# A nanobody against a GNAT-family acetyltransferase

What does a binder need when its landing site is mostly acid, but not entirely? The site here is on an acetyltransferase (GNAT) family protein from Micrococcales. Its helices present many glutamates, with a few greasy side chains between them, and neighbouring loops add an aspartate, a histidine and an arginine. A good partner has to answer negative charge, positive charge and oily surface within a small area.

The binder is a nanobody, a single antibody domain that makes contact mainly through three loops, CDR1, CDR2 and CDR3. All structures and outcomes below come from a computer model's predictions; no laboratory experiment has tested them.

The target sequence: MEDGPRVASPEDAGTVTGLVVGAFFDDPTWSWAFPDPRARREQHRAFWGLFVEGALRHDWVWLAAGDVATSIWIPPGRSDMSEEQEARMEALLPDILGPGADRVSEALELFEAAHPRDEPHYYLSLLATDPAQRGHGYGLALLADNLRVIDAEGASAYLEASNPANVALYERYGFAQVGAFDLPDGGPTVHTMWRSPRHAR

The starting nanobody: QVQLQESGGGLVQPGGSLRLSCIASGRTDRIILMGWFRQVPGKERTFVSGILWSNDKTYYVNSVKGRFTISRDRAKNTVYLQMNSLKPEDTAVYYCAAQVGVFRNYYWGQGTQVTVSS

Computed backbone of the complex, before any changes:
Amino acid sequence: MEDGPRVASPEDAGTVTGLVVGAFFDDPTWSWAFPDPRARREQHRAFWGLFVEGALRHDWVWLAAGDVATSIWIPPGRSDMSEEQEARMEALLPDILGPGADRVSEALELFEAAHPRDEPHYYLSLLATDPAQRGHGYGLALLADNLRVIDAEGASAYLEASNPANVALYERYGFAQVGAFDLPDGGPTVHTMWRSPRHAR
Amino acid sequence: QVQLQESGGGLVQPGGSLRLSCIASGRTDRIILMGWFRQVPGKERTFVSGILWSNDKTYYVNSVKGRFTISRDRAKNTVYLQMNSLKPEDTAVYYCAAQVGVFRNYYWGQGTQVTVSS
Repeated sequence: MEDGPRVASPEDAGTVTGLVVGAFFDDPTWSWAFPDPRARREQHRAFWGLFVEGALRHDWVWLAAGDVATSIWIPPGRSDMSEEQEARMEALLPDILGPGADRVSEALELFEAAHPRDEPHYYLSLLATDPAQRGHGYGLALLADNLRVIDAEGASAYLEASNPANVALYERYGFAQVGAFDLPDGGPTVHTMWRSPRHAR
Repeated sequence: QVQLQESGGGLVQPGGSLRLSCIASGRTDRIILMGWFRQVPGKERTFVSGILWSNDKTYYVNSVKGRFTISRDRAKNTVYLQMNSLKPEDTAVYYCAAQVGVFRNYYWGQGTQVTVSS
């Protein structure tokens, strides 16, 4: 394909979902949320598939060249999922997790409670690199490309770092920590981070 | 599933005040936040103020901080927006909004016109 990143279309949903499933299998937050490794890949595919479906409505899902990384953004003022997709998620969680659905529901409520509301922003919902392609900086290069577009609009950006090891990396791209919350039942601390436009005049 | 009924709009002089009200009915058990957006013709609807249902944390867009106050009556599922020191740039249709669920979906009222003009 070409040398630069591209905006994903609905036919890319499987590719994007596959990247997220692979990248997040051992993520501290999402392995805690889906604790059975024998079931996790299939559970994650269904779970992340709905997030991908929701985000594809907005034309802000990106694929790096060669499909080695994806970034999933929600533009200012837009929802993560339609009402219909949210209803499907509510039915999905008990179907795939049984009583374990409550943990995931509580986590989603905590993420939303922390989400800033008083300033418009792009939300980086997921950033994933193919695990076989790690160590080349593909995910961070995609993030940098996305942030150049966002800066050209004079817009702010927000994310939650589900892996605390990534906080320092996001700081190098202009994100500053603005909060944190603890997930229950031995779950990790999630750090919330905000990025103002890079000194637009 | 959630219905919002709002009142209190009108015509007011610069520097004046209005109070908007909104009552929620229907499936209100999943409301996360209630608040207000506004829309100027030719532009998208933008956030004005909101209040979290769980802990009463309030949010305001910068242009209204210090002038607008959001409050609520939990027993009546009602929110209020006290708008003081109104300016011509506050002229808009104001929509009551209820966020239901955790994926930032909103239910909307019918809208009420606020006009600030001498």

Residues are numbered sequentially along each chain. How does the starting design hold on? In the model, the binder's CDR3 does most of the work. Its Phe103 sits among target residues Phe51, Met81, Met89 and Leu108, Arg104 forms a salt bridge with Asp80, and Asn105 and Tyr107 hydrogen-bond to glutamates. In CDR1, Arg30 pairs with Glu86 and Glu90. Leu33, Phe47 and Tyr59 rest against the target's Arg117. This design is the first running best.

## The CDR3 tip and its CDR1 and CDR2 neighbours

Does combining I32Y (CDR1) with R104L (CDR3) do anything to binding at all? Yes, it is predicted to weaken it greatly, so the running best stays. Ile32 only grazes target Arg117, whereas Arg104 pairs with Asp80 and hydrogen-bonds to His115. The model finds no reliable placement for either new side chain. Leucine cannot carry the charge that Asp80 was paired with, which may matter here, but this variant cannot divide the blame between its two replacements.

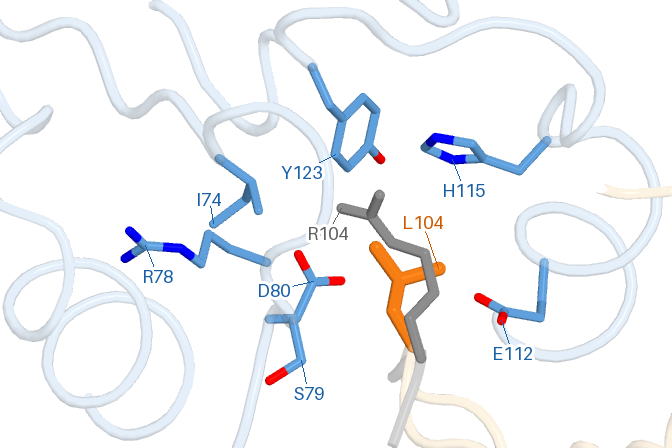
Close-up of R104L, with the old side chain in gray, the new one in orange and target residues in blue, including Asp80, Glu112 and His115. These views use one predicted model apiece and draw its polar contacts as dashes; a bond that most other predictions lack is treated as absent in the text.

Is R104Y, alone, deleterious to binding of the target? Yes, strongly so by prediction, and it is not kept. Arg104 both pairs with Asp80 and lies against His115. Tyrosine is large enough to touch neighbours but has no positive charge, a likely reason for the loss. The model gives no dependable pose from which to read new contacts.

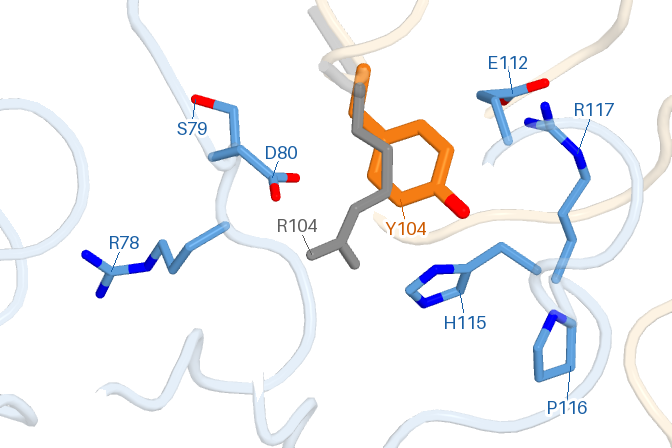
Close-up of R104Y, with target residues Asp80, His115 and Arg117 among those drawn.

How does pairing Y59L (CDR2) with F103I (CDR3) change affinity for the target? It probably lowers it by a wide margin, and the running best is unchanged. Tyr59 packs against Arg117, while Phe103 fills the greasy pocket and shares a backbone-to-backbone hydrogen bond with Asp80. Neither replacement settles into a trustworthy position. Both remove an aromatic ring, so the pair alone cannot say which loss counts.

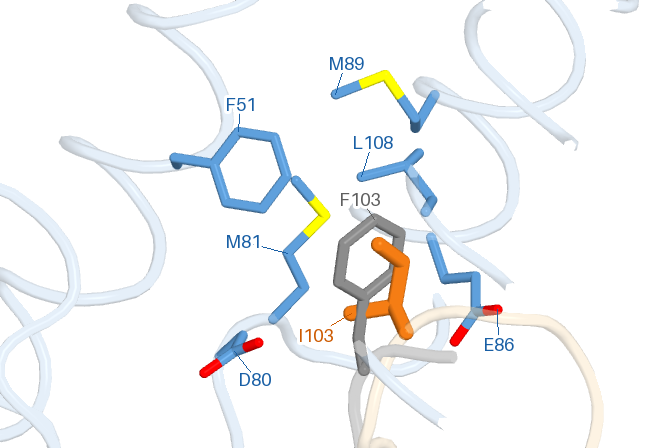
Close-up of F103I, with target residues Phe51, Met81, Met89 and Leu108 among those drawn.

Is I32G, in CDR1, expected to be affinity-enhancing or affinity-reducing? It is expected to be reducing, and the running best stands. Ile32 makes only a light touch on Arg117, and glycine makes no lasting contact. Elsewhere, binder Tyr59 loses its packing on Arg117, while binder Thr46 gains a contact with target Pro120. Glycine has no side chain to cover this surface, which plausibly explains the drop.

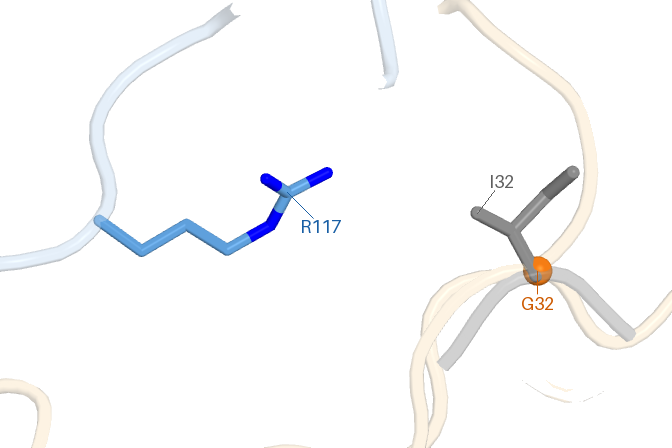
Close-up of I32G beside target residue Arg117.

Does Q99F, in CDR3, improve complementarity at the interface with the target? No, predicted binding worsens greatly, and glutamine stays at 99. Gln99 hydrogen-bonds to both Glu112 and Arg117. Phe99 still packs on Arg117 but makes neither hydrogen bond. Tyr59 also comes away from Arg117 and Asn105 from Glu83, though Arg104 picks up target Tyr123. An oily ring offers little to two charged partners, a reasonable inference for the loss.

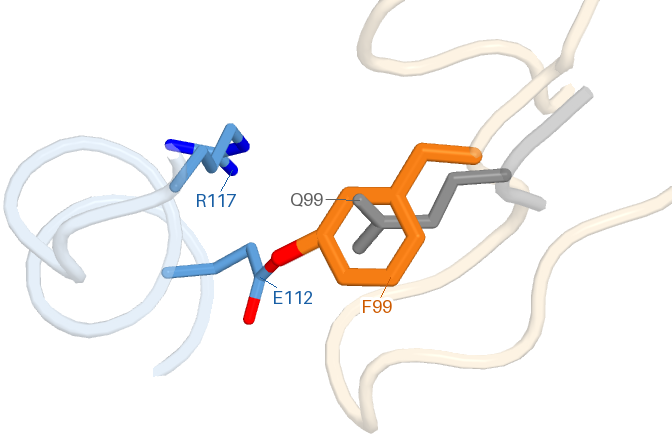
Close-up of Q99F with target residues Glu112 and Arg117.

Does F103I, now on its own, do anything to binding at all? Yes, it is predicted to weaken it severely, so Phe103 remains. The phenylalanine touches Phe51, Met81, Met89 and Leu108, as well as Asp80 and Glu86; the isoleucine has no confident position. Isoleucine is also oily, but it is smaller and lacks the ring, so it probably fills the pocket less well. This single replacement is enough to account for a large loss like that of the earlier pair with Y59L.

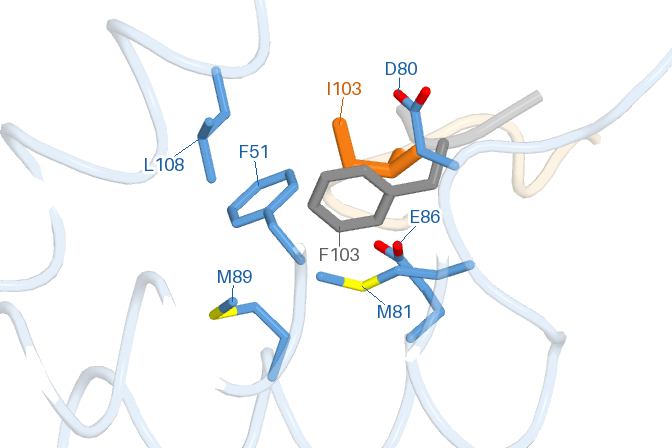
Close-up of F103I on its own, with target residues Phe51, Asp80, Glu86 and Leu108 among those drawn.

## The surface around target Arg117

Is the combination of L33Q (CDR1) and Y59M (CDR2) deleterious to binding of the target? No, it is predicted to be neutral, and with no gain it is not carried forward. Gln33 keeps the packing on Arg117 and adds a hydrogen bond to it, and Met59 still packs there too. Meanwhile Gln99 loses its own hydrogen bond to Arg117. One polar contact seems to have been swapped for another.

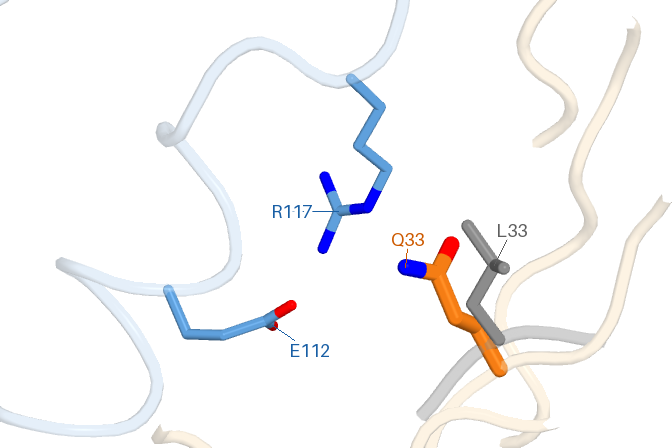
Close-up of L33Q, with target residues Glu112 and Arg117.

How does Q99E, in CDR3, change affinity for the target? It probably raises it, and Glu99 becomes part of the new running best. The glutamine's hydrogen bonds to Glu112 and Arg117 give way to a salt bridge with Arg117. The cost is a like charge sitting close to Glu112. Nearby, Leu52 now packs on Ala113, and Tyr59 gains hydrogen bonds to Arg117 and to the backbone of Ala113. The likeliest reading is that pairing opposite charges at Arg117 outweighs the crowding of two acids.

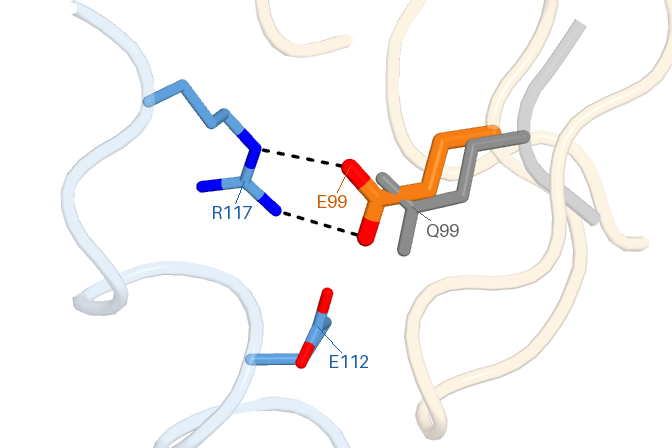
Close-up of Q99E with target residues Glu112 and Arg117.

Is L33Q (CDR1) together with Y106E (CDR3) expected to be affinity-enhancing or affinity-reducing? It is expected to be strongly reducing, and neither replacement is kept. Gln33 again packs on and hydrogen-bonds to Arg117. Tyr106 barely reached Arg117, and Glu106 holds nothing steadily. Tyr59 loses its packing on Arg117 and both hydrogen bonds. L33Q was tolerated earlier alongside Y59M, which casts suspicion on Y106E, but no variant tests that replacement alone.

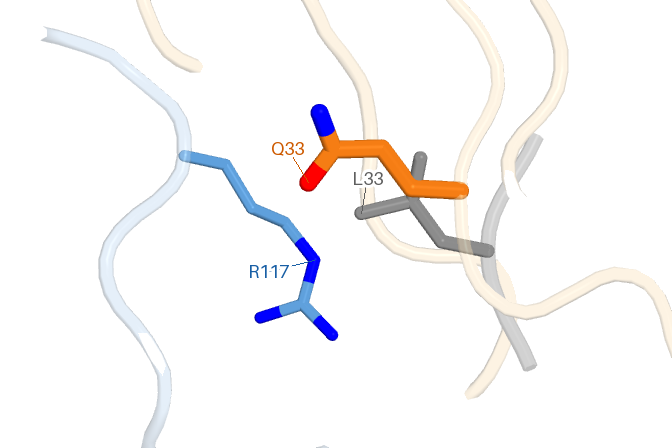
Close-up of L33Q in the variant that also carries Y106E, with target residue Arg117.

Does L33E, in CDR1, improve complementarity at the interface with the target? No, predicted binding is about the same, and Leu33 stays. Glu33 keeps touching Arg117 and adds a salt bridge with it, while Leu52 also moves onto that arginine. In exchange, Tyr59 loses its hydrogen bond to Arg117. Since Glu99 already pairs with this arginine, a second acid may simply be redundant.

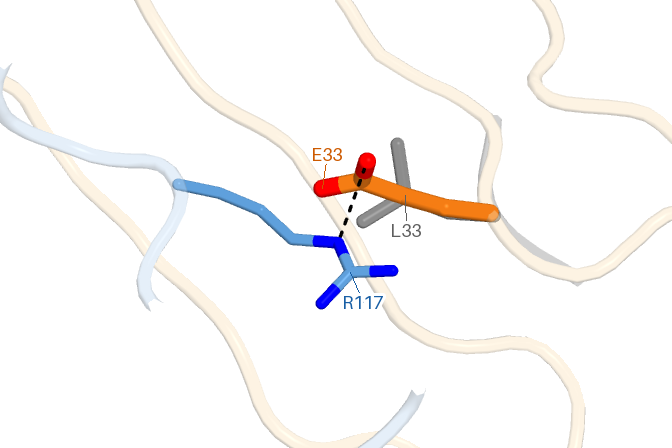
Close-up of L33E with target residue Arg117.

Does L52F, in CDR2, do anything to binding at all? Yes, it is predicted to weaken it, so the running best keeps Leu52. Phe52 packs on Ala113, as leucine did, and reaches Arg117 as well; Ile32 gains a contact with Glu112. Yet Tyr59 loses its hydrogen bonds to Arg117 and to the backbone of Ala113. The bulkier ring may disturb Tyr59, so that added surface comes at the price of polar contacts.

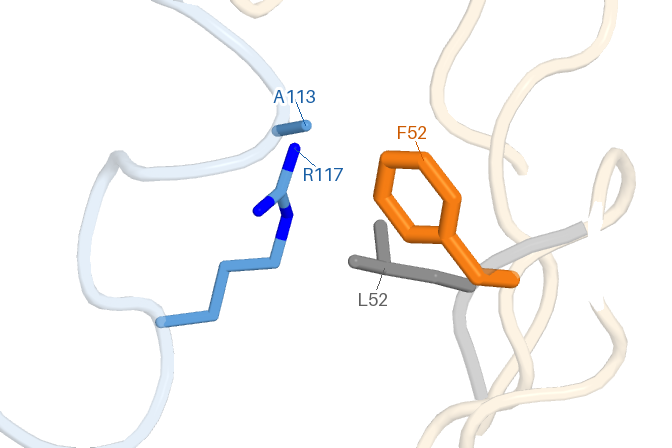
Close-up of L52F with target residues Ala113 and Arg117.

## Charge and fit across CDR3 and CDR2

Is R104E, in CDR3, deleterious to binding of the target? Yes, by a large predicted margin, and Arg104 is retained. In the running best it pairs with Asp80, hydrogen-bonds to His115 and packs on His115 and Glu112. The model gives Glu104 no confident pose. A negative side chain here would face acidic neighbours, so repulsion is the probable reason.

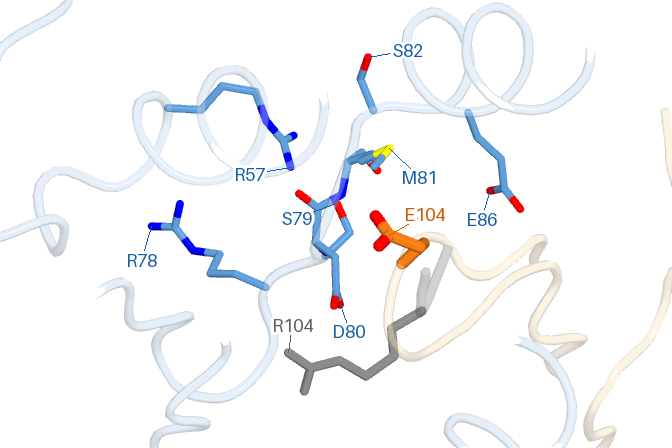
Close-up of R104E, with the variant laid onto the earlier design's pose and target residues Asp80, Met81 and Glu86 among those drawn.

How does L52N, in CDR2, change affinity for the target? It probably lowers it, and leucine stays at 52. Leu52 packs on Ala113; Asn52 makes no lasting contact. Tyr59 also loses its hydrogen bond to Arg117, and Asn105 its bond to Glu86. Asparagine is smaller and polar, which likely suits a small oily partner such as alanine poorly.

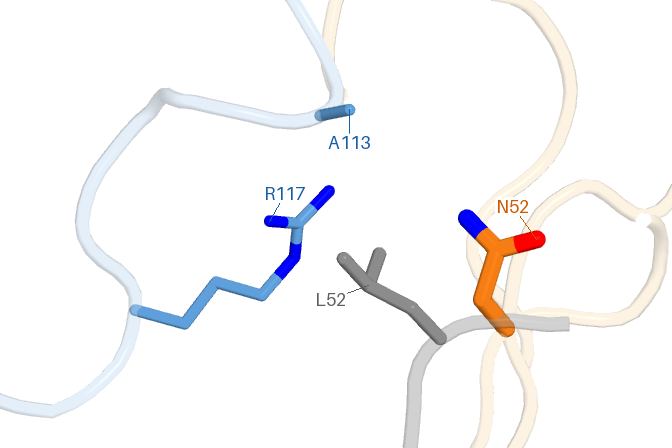
Close-up of L52N with target residues Ala113 and Arg117.

Is G101Y, in CDR3, expected to be affinity-enhancing or affinity-reducing? It is expected to be reducing, and Gly101 remains. Glycine barely meets Glu86 and Glu112, whereas Tyr101 packs on Glu86 and Glu90, and binder Arg27 gains a salt bridge with Glu90. Against that, Arg30 loses its salt bridge with Glu86, Val102 its backbone hydrogen bond to Glu86, and Tyr59 its hydrogen bond to Arg117. The large side chain probably crowds contacts already in place.

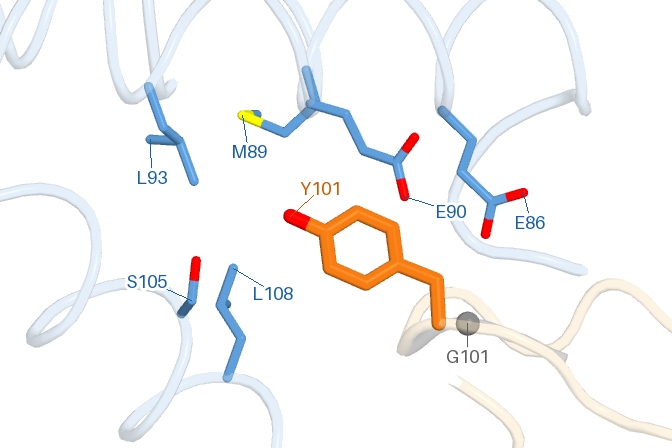
Close-up of G101Y, with target residues Glu86, Met89, Glu90 and Leu108 among those drawn.

Does E99A, in CDR3, improve complementarity at the interface with the target? No, predicted binding worsens greatly, so Glu99 stays. Alanine keeps only a faint touch on Glu112, and the salt bridge with Arg117 disappears. Tyr59 loses its packing on and hydrogen bond to Arg117, and Asn105 its packing on Glu83. Removing the charge that answers Arg117 is the simplest explanation.

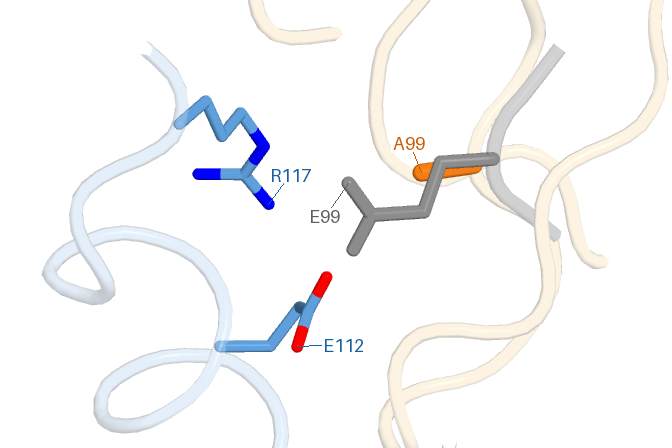
Close-up of E99A with target residues Glu112 and Arg117.

Does R30N (CDR1) with N105S (CDR3) do anything to binding at all? Yes, it is predicted to weaken it badly, and both original residues are kept. Arg30 forms salt bridges with the target's acidic helix. Asn105 hydrogen-bonds to Ser79, Glu86 and the backbone of Met81, and packs on Glu83. Neither new side chain has a reliable pose. Asparagine lacks arginine's charge and serine is shorter than asparagine, but their separate effects remain unknown.

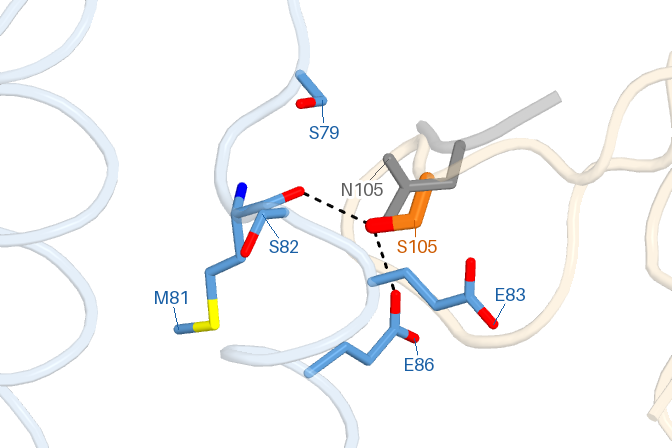
Close-up of N105S, with target residues Ser79, Met81, Glu83 and Glu86 among those drawn.

## Basic side chains and the CDR1 contact

Is S54K (CDR2) together with R104K (CDR3) deleterious to binding of the target? No, it is predicted to be advantageous, and both lysines enter the running best. Ser54 touched nothing steadily, while Lys54 forms a salt bridge with Glu109. Lys104 pairs with Glu112 and packs on Ser79, Glu112 and His115, but the arginine's links to Asp80 and His115 are not retained. Tyr59 loses its hydrogen bond to Arg117. The new pairing at Glu109 may help, though the two replacements are never separated.

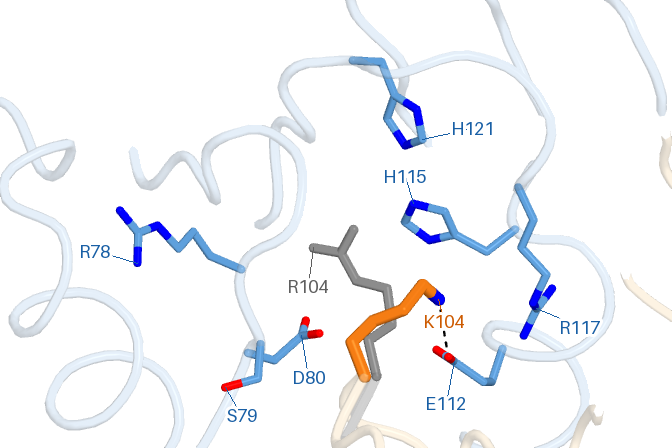
Close-up of R104K, with target residues Ser79, Asp80, Glu112 and His115 among those drawn.

How does I32F, in CDR1, change affinity for the target? It probably raises it, and Phe32 joins the running best. Ile32 only brushed Glu112 and Arg117; Phe32 packs on Glu109, Glu112 and Ala113. Lys104 now also pairs with Asp80, and Val61 packs on Asp118, while Tyr59 gives up its contact with Asp118. A larger, flat ring probably covers more of this helix surface.

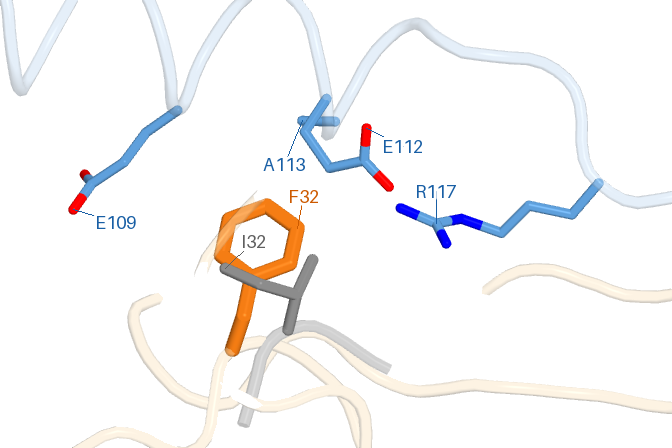
Close-up of I32F with target residues Glu109, Glu112, Ala113 and Arg117.

The last running best is the overall best, carrying I32F, S54K, Q99E and R104K. It is predicted to bind far better than the starting design, with a confidently modelled interface.

The final nanobody: QVQLQESGGGLVQPGGSLRLSCIASGRTDRIFLMGWFRQVPGKERTFVSGILWKNDKTYYVNSVKGRFTISRDRAKNTVYLQMNSLKPEDTAVYYCAAEVGVFKNYYWGQGTQVTVSS

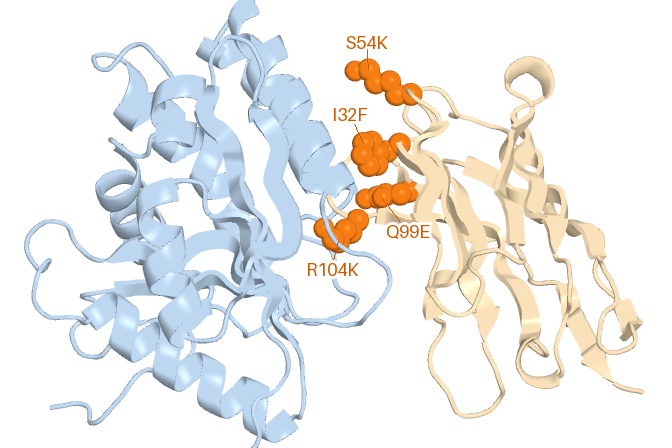
The whole final complex, with the target in pale blue, the binder in pale orange and the side chains that differ from the start as orange spheres.

## What this target wants from a binder

Which positions carry the interface? The predictions favor Phe103 in the greasy pocket, where isoleucine alone costs a great deal. They favor a basic residue at 104, facing Asp80, Glu112 and His115: leucine, tyrosine and glutamate all accompany large losses, while lysine appears in a successful pair. At 99 they favor an acid for Arg117, with glutamate ahead of glutamine and both phenylalanine and alanine far behind.

What suits the edges? Phenylalanine is favored at 32 over isoleucine, and glycine is worse than isoleucine. Leucine at 52 does better than a larger ring or a small polar group. Lysine at 54 looks useful against Glu109, but it was tested only alongside R104K. Position 33 appears forgiving, since glutamate there changes little.

What should be avoided? The predictions advise against acid at 104, bulk at 101, and new contacts near Arg117 that cost Tyr59 its own. Arg30, Asn105 and Tyr106 are best left alone for now: changes there came with large losses, but only in pairs, so their individual importance is still open.